A phenylalanine on a loop of the target, a DUF192 domain-containing protein from a Gammaproteobacteria bacterium, offered this nanobody a hydrophobic foothold in a site otherwise rich in basic side chains. Every binding outcome here rests on scoring the interface of a predicted structure, and nothing was measured.

Target sequence: MQLRLLTILLLLVACGPSSEAVERDPALAGYFSAPLKIEGEETSHDIVAYLAVTERQRQHGLMFVRQLPDDHGMLFIYDQPRHISMWMKNTFIPLDMLFIRADGVIDSIVTDTTPHSLDSIRAANPVVAVLELNAGSVERLGIKTGDRIIYRAFTAGD

Starting nanobody: QVQLVESGGGLVQAGGSLRLSCAASGFIEDVLSMGWYRQAPGKEREFVAAIDGDSGSTYYADSVKGRFTISRDNAKNTVYLQMNSLKPEDTAVYYCAVDLINYDDDPGPITYWGQGTQVTVSS

This is the structural model for those sequences.
């Protein structure tokens, strides 16, 4: 007596999409996430962003994360424009950093940060948010200053 | 106003064990992370092990994973590094670090470092 539909079920599990998909890193378990878009002149990219909105969340950031899917990032959101400083202490993966104005425009970009570096990385101008992505994302996606982050925090005049 | 004092370093033969302690004095609240770093002669300071202040999870550099264990005793404000199966390449000054959340307008957390303790592993 053979496993009739269970044989098909096992094959479906083996053929299922993303059984090798990267699960959320345990260090990110306590973060909410939301979709956002990065839009250039002729491009649009979907990102799942973990949200760092409290002071503790922002200062903890991507500390201890060993892997982050290439379509995932962390969005740091501040209550007012400021010269935001970032660092790489206890940060195991290299990152690209996008510094974002209140209208969602990317003001400046820092690429390929050094894991564990204790150096401060400052925004060039006052900004309200930072989006961190895996290092290489800016080049791979063709992201430029002047591109726009589409997310509800940046919709002026609502 | 937080002082970190490392102890437990010394000379040990390869294959031996040492336990480092890091006692914190002063006000300790809202810990983001605690950890150990090391610096060998002529090299940059490198990550060894850390405890995440949020989850309590522990993390290790690949070179020490399985041999070193980081732990903390909250009642004593002390972080430990149990180092087993020591190798000559573990020879370094070991530094304790504590990161505290900073609620002021300053842009980042406050890090305190200990003075360092020498670990020397002879072959």
């Amino acid at each position: 007596m053979q496993l009739r539909l269970l044989t098909i079920l096992l094959l479906l599990v083996a053929c299922g999409p993303s059984s090798e998909a990267v699960e959320r890193d345990p260090a990110l378990a306590g973060y909410f996430s939301a979709p956002l878009k990065i839009e250039g002149e002729e491009t649009s990219h979907d990102i799942v962003a973990y949200l760092a909105v409290t002071e503790r969340q922002r200062q903890h950031g991507l500390m201890f994360v060993r892997q982050l899917p290439d379509d995932h990032g962390m969005l740091f959101i501040y209550d007012q424009p400021r010269h935001i400083s970032m660092w790489m202490k206890n940060t195991f993966i290299p990152l690209d950093m996008l510094f974002i104005r209140a209208d969602g425009v990317i003001d400046s970009i820092v690429t390929d940060t050094t894991p564990h570096s204790l150096d401060s990385i400052r925004a060039a101008n006052p900004v309200v948010a930072v989006l961190e992505l895996n290092a290489g994302s800016v080049e791979r996606l063709g992201i430029k200053t002047g591109d726009r982050i589409i997310y509800r925090a940046f919709t002026a005049g609502d | 106003q937080v002082q970190l004092v490392e102890s437990g370093g010394g000379l040990v033969q390869a294959g031996g064990s040492l336990r480092l302690s890091c006692a914190a004095s002063g006000f300790i609240e809202d810990v983001l992370s605690m950890g150990w770093y090391r610096q060998a002669p002529g090299k940059e300071r490198e990550f060894v092990a850390a405890i995440d202040g949020d989850s309590g999870s522990t993390y290790y550099a690949d070179s020490v994973k399985g041999r070193f264990t980081i732990s903390r005793d909250n009642a004593k404000n002390t972080v430990y590094l149990q180092m087993n199966s020591l190798k000559p390449e573990d020879t370094a000054v070991y530094y304790c670090a504590v990161d505290l959340i900073n609620y002021d307008d300053d842009p980042g957390p406050i890090t305190y470092w200990g003075q360092g303790t020498q670990v020397t592993v002879s072959s």

Residues are numbered sequentially along each chain, without an antibody numbering scheme. That phenylalanine, Phe64, lay against the nanobody's Ser33, Ala50, Asp52 and Tyr59 in the starting model. The binder's Asp54 and Asp99 formed salt bridges with target Arg56 and Lys89, respectively, while the rest of CDR3 ran past target Glu55, Gln59, Ser85 and Trp87. Each round mutated the best design so far, called the template, and was compared with it.

Round one combined glutamate in place of Asp30, serine in place of Leu32, alanine in place of Tyr59 and arginine in place of Thr111, and it scored far below the starting design. The mutant could not be placed reliably on the target, so only the old contacts offer clues. Binder Leu32 had rested on target Arg56, Gln59 and His60, and binder Tyr59 on target Phe64 and Phe92, whereas the other two positions hardly reached the target. Shrinking two packing side chains at once was a plausible cause, though no single mutation can be blamed.

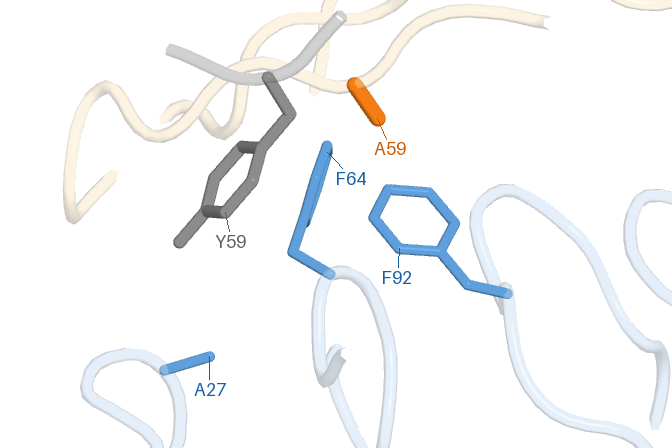
Alanine in place of Tyr59 near target Ala27, Phe64 and Phe92, with the old side chain in gray, the new one in orange and target residues in blue. Each close-up shows one of several predicted models, with close polar atoms joined by dashes; the description keeps to bonds found in a majority of the models.

Round two brought glutamate in place of Asp54, lysine in place of Tyr59, proline in place of Ala97 and asparagine in place of Tyr103. Computed binding went down sharply. The new glutamate kept the salt bridge to target Arg56, but the lysine held only Phe92 of the target's phenylalanine pair, and the asparagine scarcely reached target Glu55. Binder Phe47 also came away from target Phe92. Poorer cover of the aromatic patch may have contributed, as may a proline in the strand leading into CDR3, but the effects were not separated.

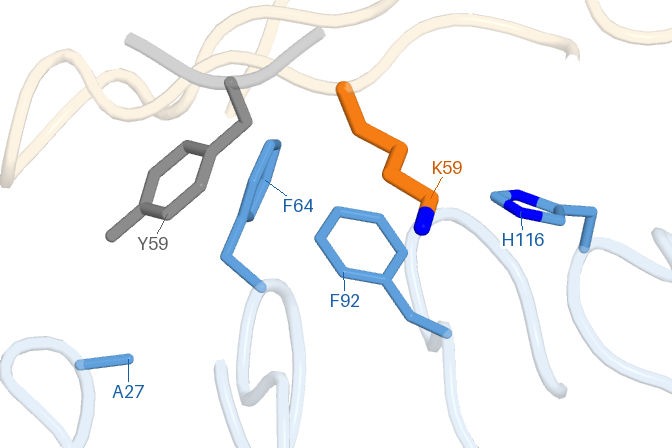
Lysine in place of Tyr59, shown with target Ala27, Phe64, Phe92 and His116.

With proline in place of Tyr103 in round three, the modelled interface improved. This CDR3 tyrosine had leaned on target Glu55, which the proline only grazed. The gains appeared further along the loop, where binder Asp105 now met the target's Glu55, formed a salt bridge with Arg58 and hydrogen-bonded to Gln59. Proline restricts the backbone, and it may have turned the aspartate toward this helix of the target. This design became the template.

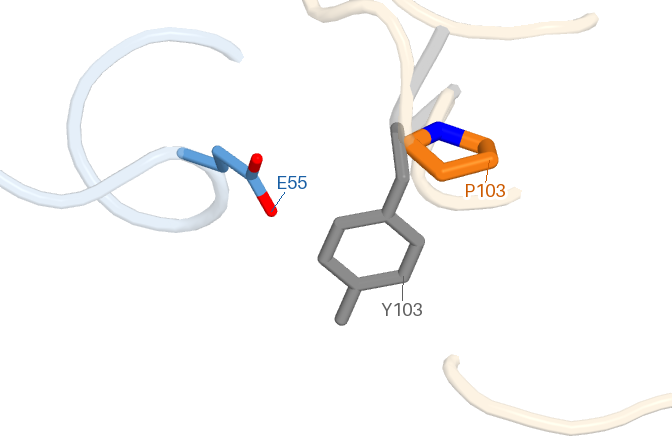
Proline in place of Tyr103, beside target Glu55.

Round four put aspartate in place of Ser33, in CDR1, and scored above the template. The aspartate stayed against target Phe64 but gave up the serine's hydrogen bond to target Asn90. Nearby, binder Phe47 moved onto Phe64, while binder Asp52 left that ring and formed a salt bridge with target Arg56. Extra negative charge could suit so basic a site, although the new aspartate made no salt bridge itself and its benefit may have been indirect. The mutation was carried forward alongside Pro103.

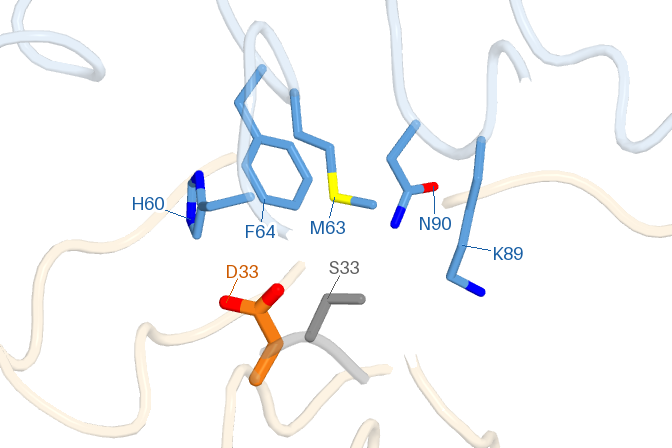
Aspartate in place of Ser33, among target His60, Met63, Phe64, Lys89 and Asn90.

Proline in place of Gly108, tested in round five, was far inferior by the score. The CDR3 glycine had only skimmed target Gln59 and Trp87, and the proline did settle against the tryptophan. However, binder Asp105 lost its hydrogen bond to target Gln59, and binder Pro109 lost its packing on the same residue. In this template the mutation made three consecutive prolines, at 107 to 109, which may have left the loop too stiff to keep its other contacts.

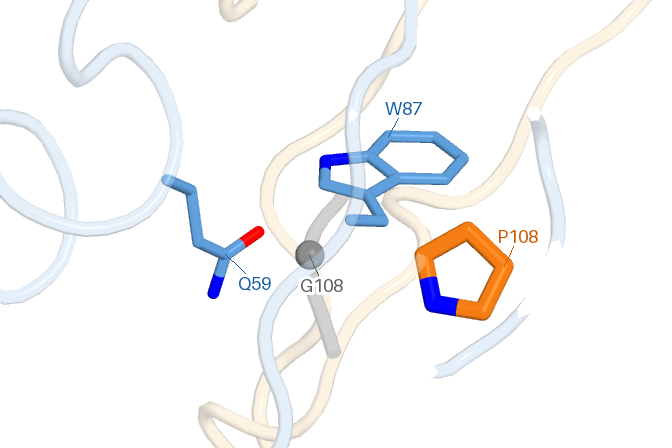
Proline in place of Gly108, with target Gln59 and Trp87.

In round six, threonine in place of Asp105 made the modelled interface deteriorate. The aspartate's salt bridge to target Arg58 and hydrogen bond to target Gln59 gave way to a marginal contact with the glutamine. A neutral threonine cannot pair with arginine as a carboxylate does, which suggests that the charge at this CDR3 position was useful.

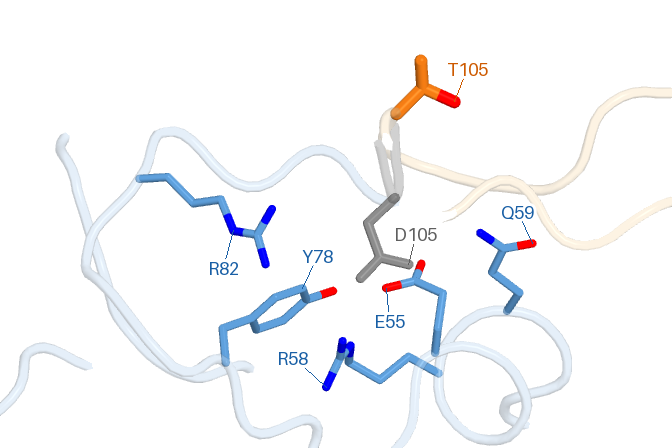
Threonine in place of Asp105, amid target Glu55, Arg58, Gln59, Tyr78 and Arg82.

Round seven tried glutamate in place of Pro107, and computed binding went down. The proline had lain along Ser85, Met86 and Trp87 in a target loop. Glutamate exchanged that packing for a salt bridge with target Arg122, and binder Pro109 lost touch with target Met63 and Lys89. In this setting, the new ion pair apparently did not repay the lost fit.

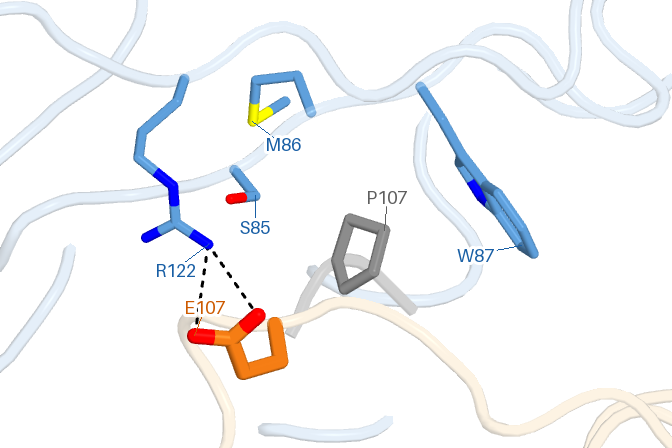
Glutamate in place of Pro107, with target Ser85, Met86, Trp87 and Arg122.

Methionine in place of Pro107 followed in round eight and also scored below the template. It made only glancing contact with target Gln59, Ser85 and Arg122. Its neighbour on the binder, Asp106, gained packing on target Arg82 and a main-chain hydrogen bond with target Ser85, but that was not enough. Hydrophobicity alone seemed a poor substitute for the compact proline ring.

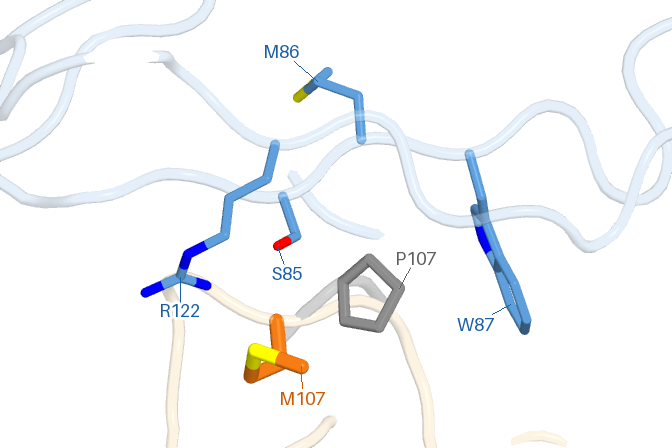
Methionine in place of Pro107, near target Ser85, Met86, Trp87 and Arg122.

Round nine, with glutamate in place of Asp54 on its own, scored about level with the template. The longer CDR2 side chain still lay against target Arg56 and added a salt bridge to it. Surface ion pairs often return little once the cost of shedding water and ordering flexible side chains is paid, which may explain the tie. The template kept its aspartate.

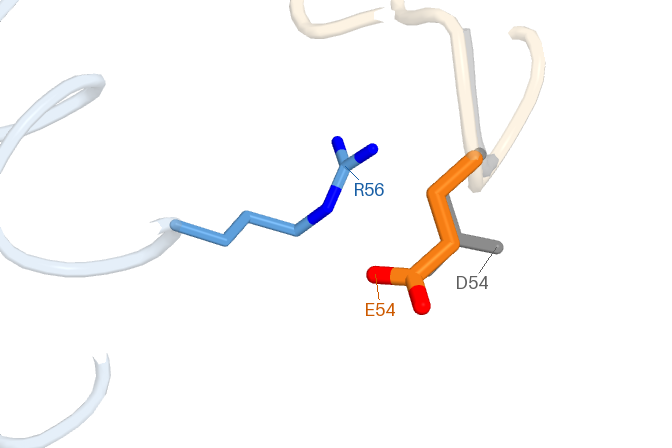
Glutamate in place of Asp54, next to target Arg56.

Leucine in place of Tyr59, the mutation of round ten, was expected to hurt binding. The CDR2 tyrosine had contacted target Ala27 and Phe64, whereas the leucine sat among target Phe64, Asn90, Phe92 and His116 in a shifted pose. Although the leucine was well surrounded, the binder's framework lost contacts: Phe47 left both target phenylalanines, and Tyr37 no longer hydrogen-bonded to target Asn90. Tyrosine at 59 may therefore have helped set the angle at which the nanobody docked.

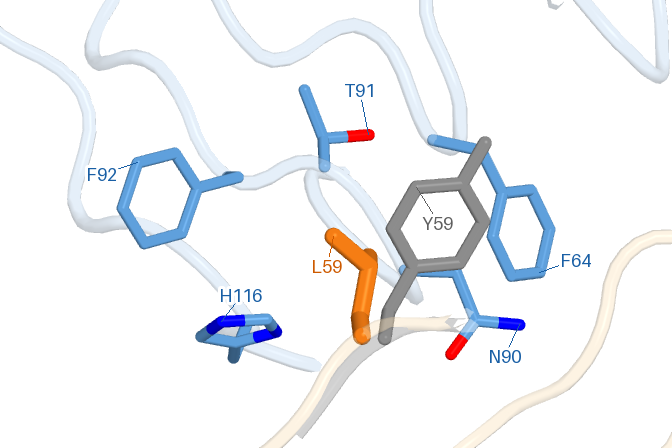
Leucine in place of Tyr59, with the old binder laid onto the new pose beside target Phe64, Asn90, Thr91, Phe92 and His116.

Round eleven placed valine in place of Ala50 and left computed binding essentially unchanged. Both side chains touched target Phe64 from CDR2, so the extra bulk found no new partner, and the hydrogen bond from binder Asp52 to target His60 dropped out. Valine appeared tolerable but was not adopted.

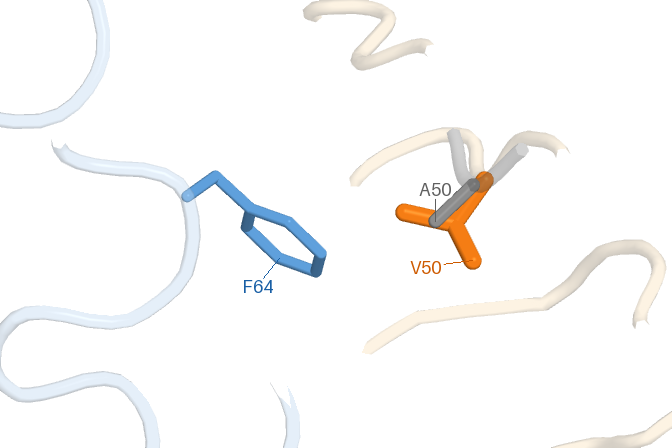
Valine in place of Ala50, beside target Phe64.

Aspartate in place of Pro107 was inferior by the score in round twelve. Like glutamate, it paired with target Arg122 at the expense of packing along target Ser85, Met86 and Trp87, and binder Pro109 again left target Met63 and Lys89. Binder Asp106 gained the same contacts as it had beside methionine. All three lone replacements thus pointed to a cost of removing the proline from this stretch with no other change.

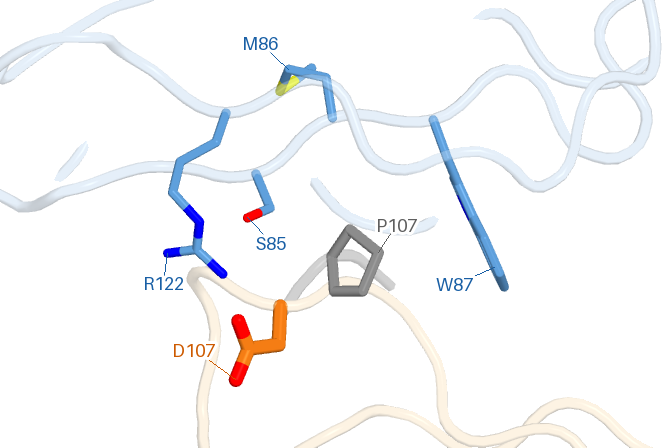
Aspartate in place of Pro107, shown with target Ser85, Met86, Trp87 and Arg122.

Round thirteen joined glutamate in place of Met34, glutamate in place of Asp54, glutamate in place of Pro107 and proline in place of Gly108. The modelled interface improved. Binder Pro108 now rested on target Ser85 and Trp87, taking over much of the old role of Pro107, while the glutamate at 107 only brushed the target and made no salt bridge with its Arg122. Binder Glu54 paired with target Arg56 as binder Asp52 let go, and Glu34 in CDR1 had no consistent target contact.

The mutations at 107 and 108 had each scored below this same template alone. Together they moved a proline one step along the loop, which plausibly preserved the packing on target Trp87 without creating three prolines in a row. That pair was never tested apart from the other two mutations, so the credit belongs to the set, and all four entered the template.

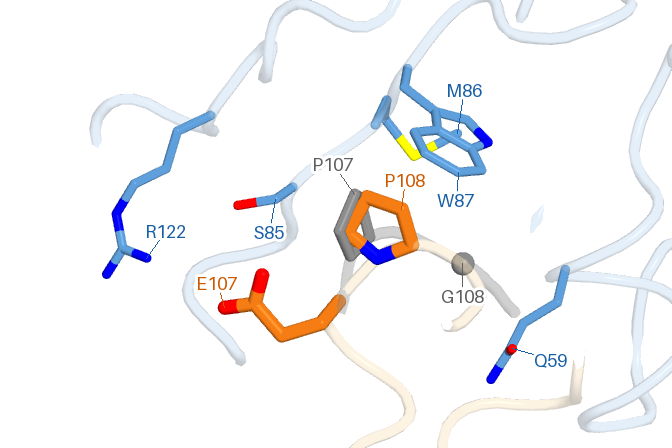
Glutamate in place of Pro107 and proline in place of Gly108, with target Gln59, Ser85, Met86, Trp87 and Arg122.

With methionine in place of Asn102 in round fourteen, the modelled interface deteriorated greatly. This CDR3 position hydrogen-bonded to target Gln59 through its backbone, and that bond survived. Elsewhere, the binder's Asp33 came off target Phe64 and its Asp52 lost the hydrogen bond to target His60, while new salt bridges formed to target Arg56 and Arg82. These mixed changes do not explain so large a fall, though the asparagine may have supported the loop's shape.

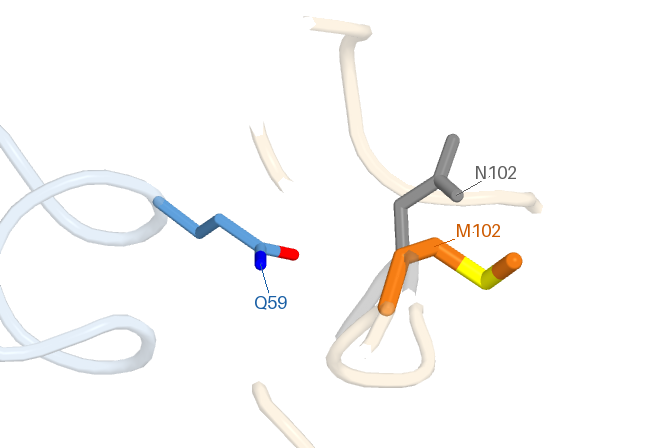
Methionine in place of Asn102, next to target Gln59.

Round fifteen introduced isoleucine in place of Leu32, asparagine in place of Asp33, glycine in place of Asp99 and glutamine in place of Asp106, and it scored far below the template. Glycine erased the salt bridge and packing with target Lys89. Isoleucine retained target Gln59 and His60 but lost Arg56 and Met63. The asparagine stayed on target Phe64, and the glutamine added contacts with target His83. Stripping three acidic side chains from a binder facing a basic site was a likely liability, though each mutation's share is unknown.

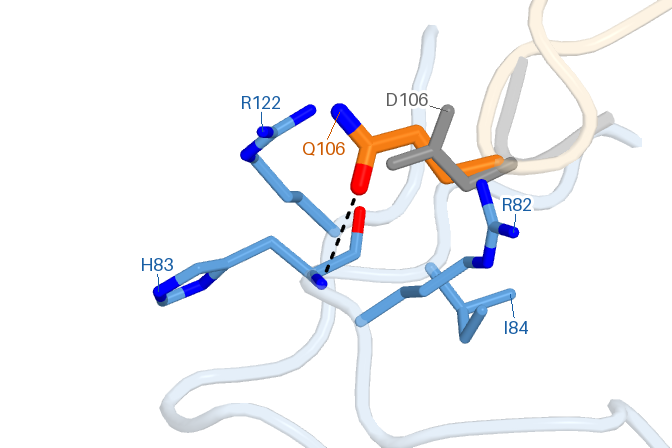
Glutamine in place of Asp106, with target Arg82, His83, Ile84 and Arg122.

The best design overall came from round thirteen and scored far above the starting nanobody, with a confidently predicted interface. It differed from the start by Asp33, Glu34, Glu54, Pro103, Glu107 and Pro108.

Final nanobody: QVQLVESGGGLVQAGGSLRLSCAASGFIEDVLDEGWYRQAPGKEREFVAAIDGESGSTYYADSVKGRFTISRDNAKNTVYLQMNSLKPEDTAVYYCAVDLINPDDDEPPITYWGQGTQVTVSS

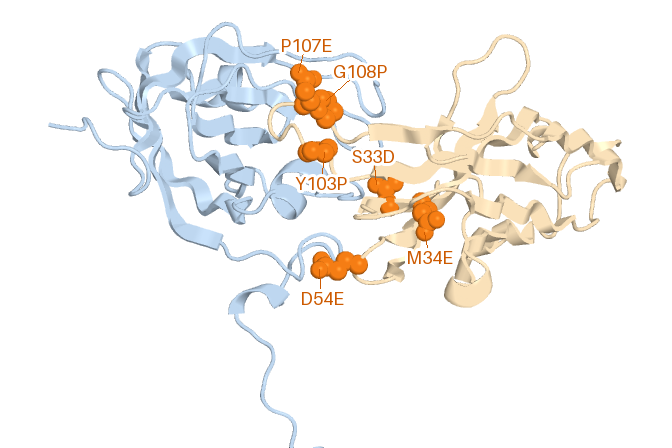
The whole final complex, with the target in pale blue, the binder in pale orange and the side chains that differ from the start as orange spheres.

Taken together, the predictions favored a binder that covered the target's aromatic patch and met its basic residues with acids. Binder Phe47 and Tyr59 supplied the rings around target Phe64, with Phe47 also reaching target Phe92, and either alanine or valine fitted at 50. Binder Leu32 lay across target Arg56, Gln59, His60 and Met63, while binder Tyr37 hydrogen-bonded to target Lys89 and Asn90. Carboxylates at binder positions 54, 62, 99 and 105 faced target Arg56, Arg66, Lys89 and Arg58, respectively. The case for charge was most direct at 105, either acid served at 54, and aspartate was preferred to serine at 33.

In CDR3, the predictions favored Asn102, proline at 103, and Pro109 with one further proline at 107 or 108 to lie against target Trp87. They disfavored filling all three of those positions with proline, giving up that packing merely to reach target Arg122, putting methionine at 102, or replacing Tyr59 with a nonaromatic side chain. Positions 107 and 108 were best judged together, since mutations that lowered computed binding separately both belonged to the highest-scoring design.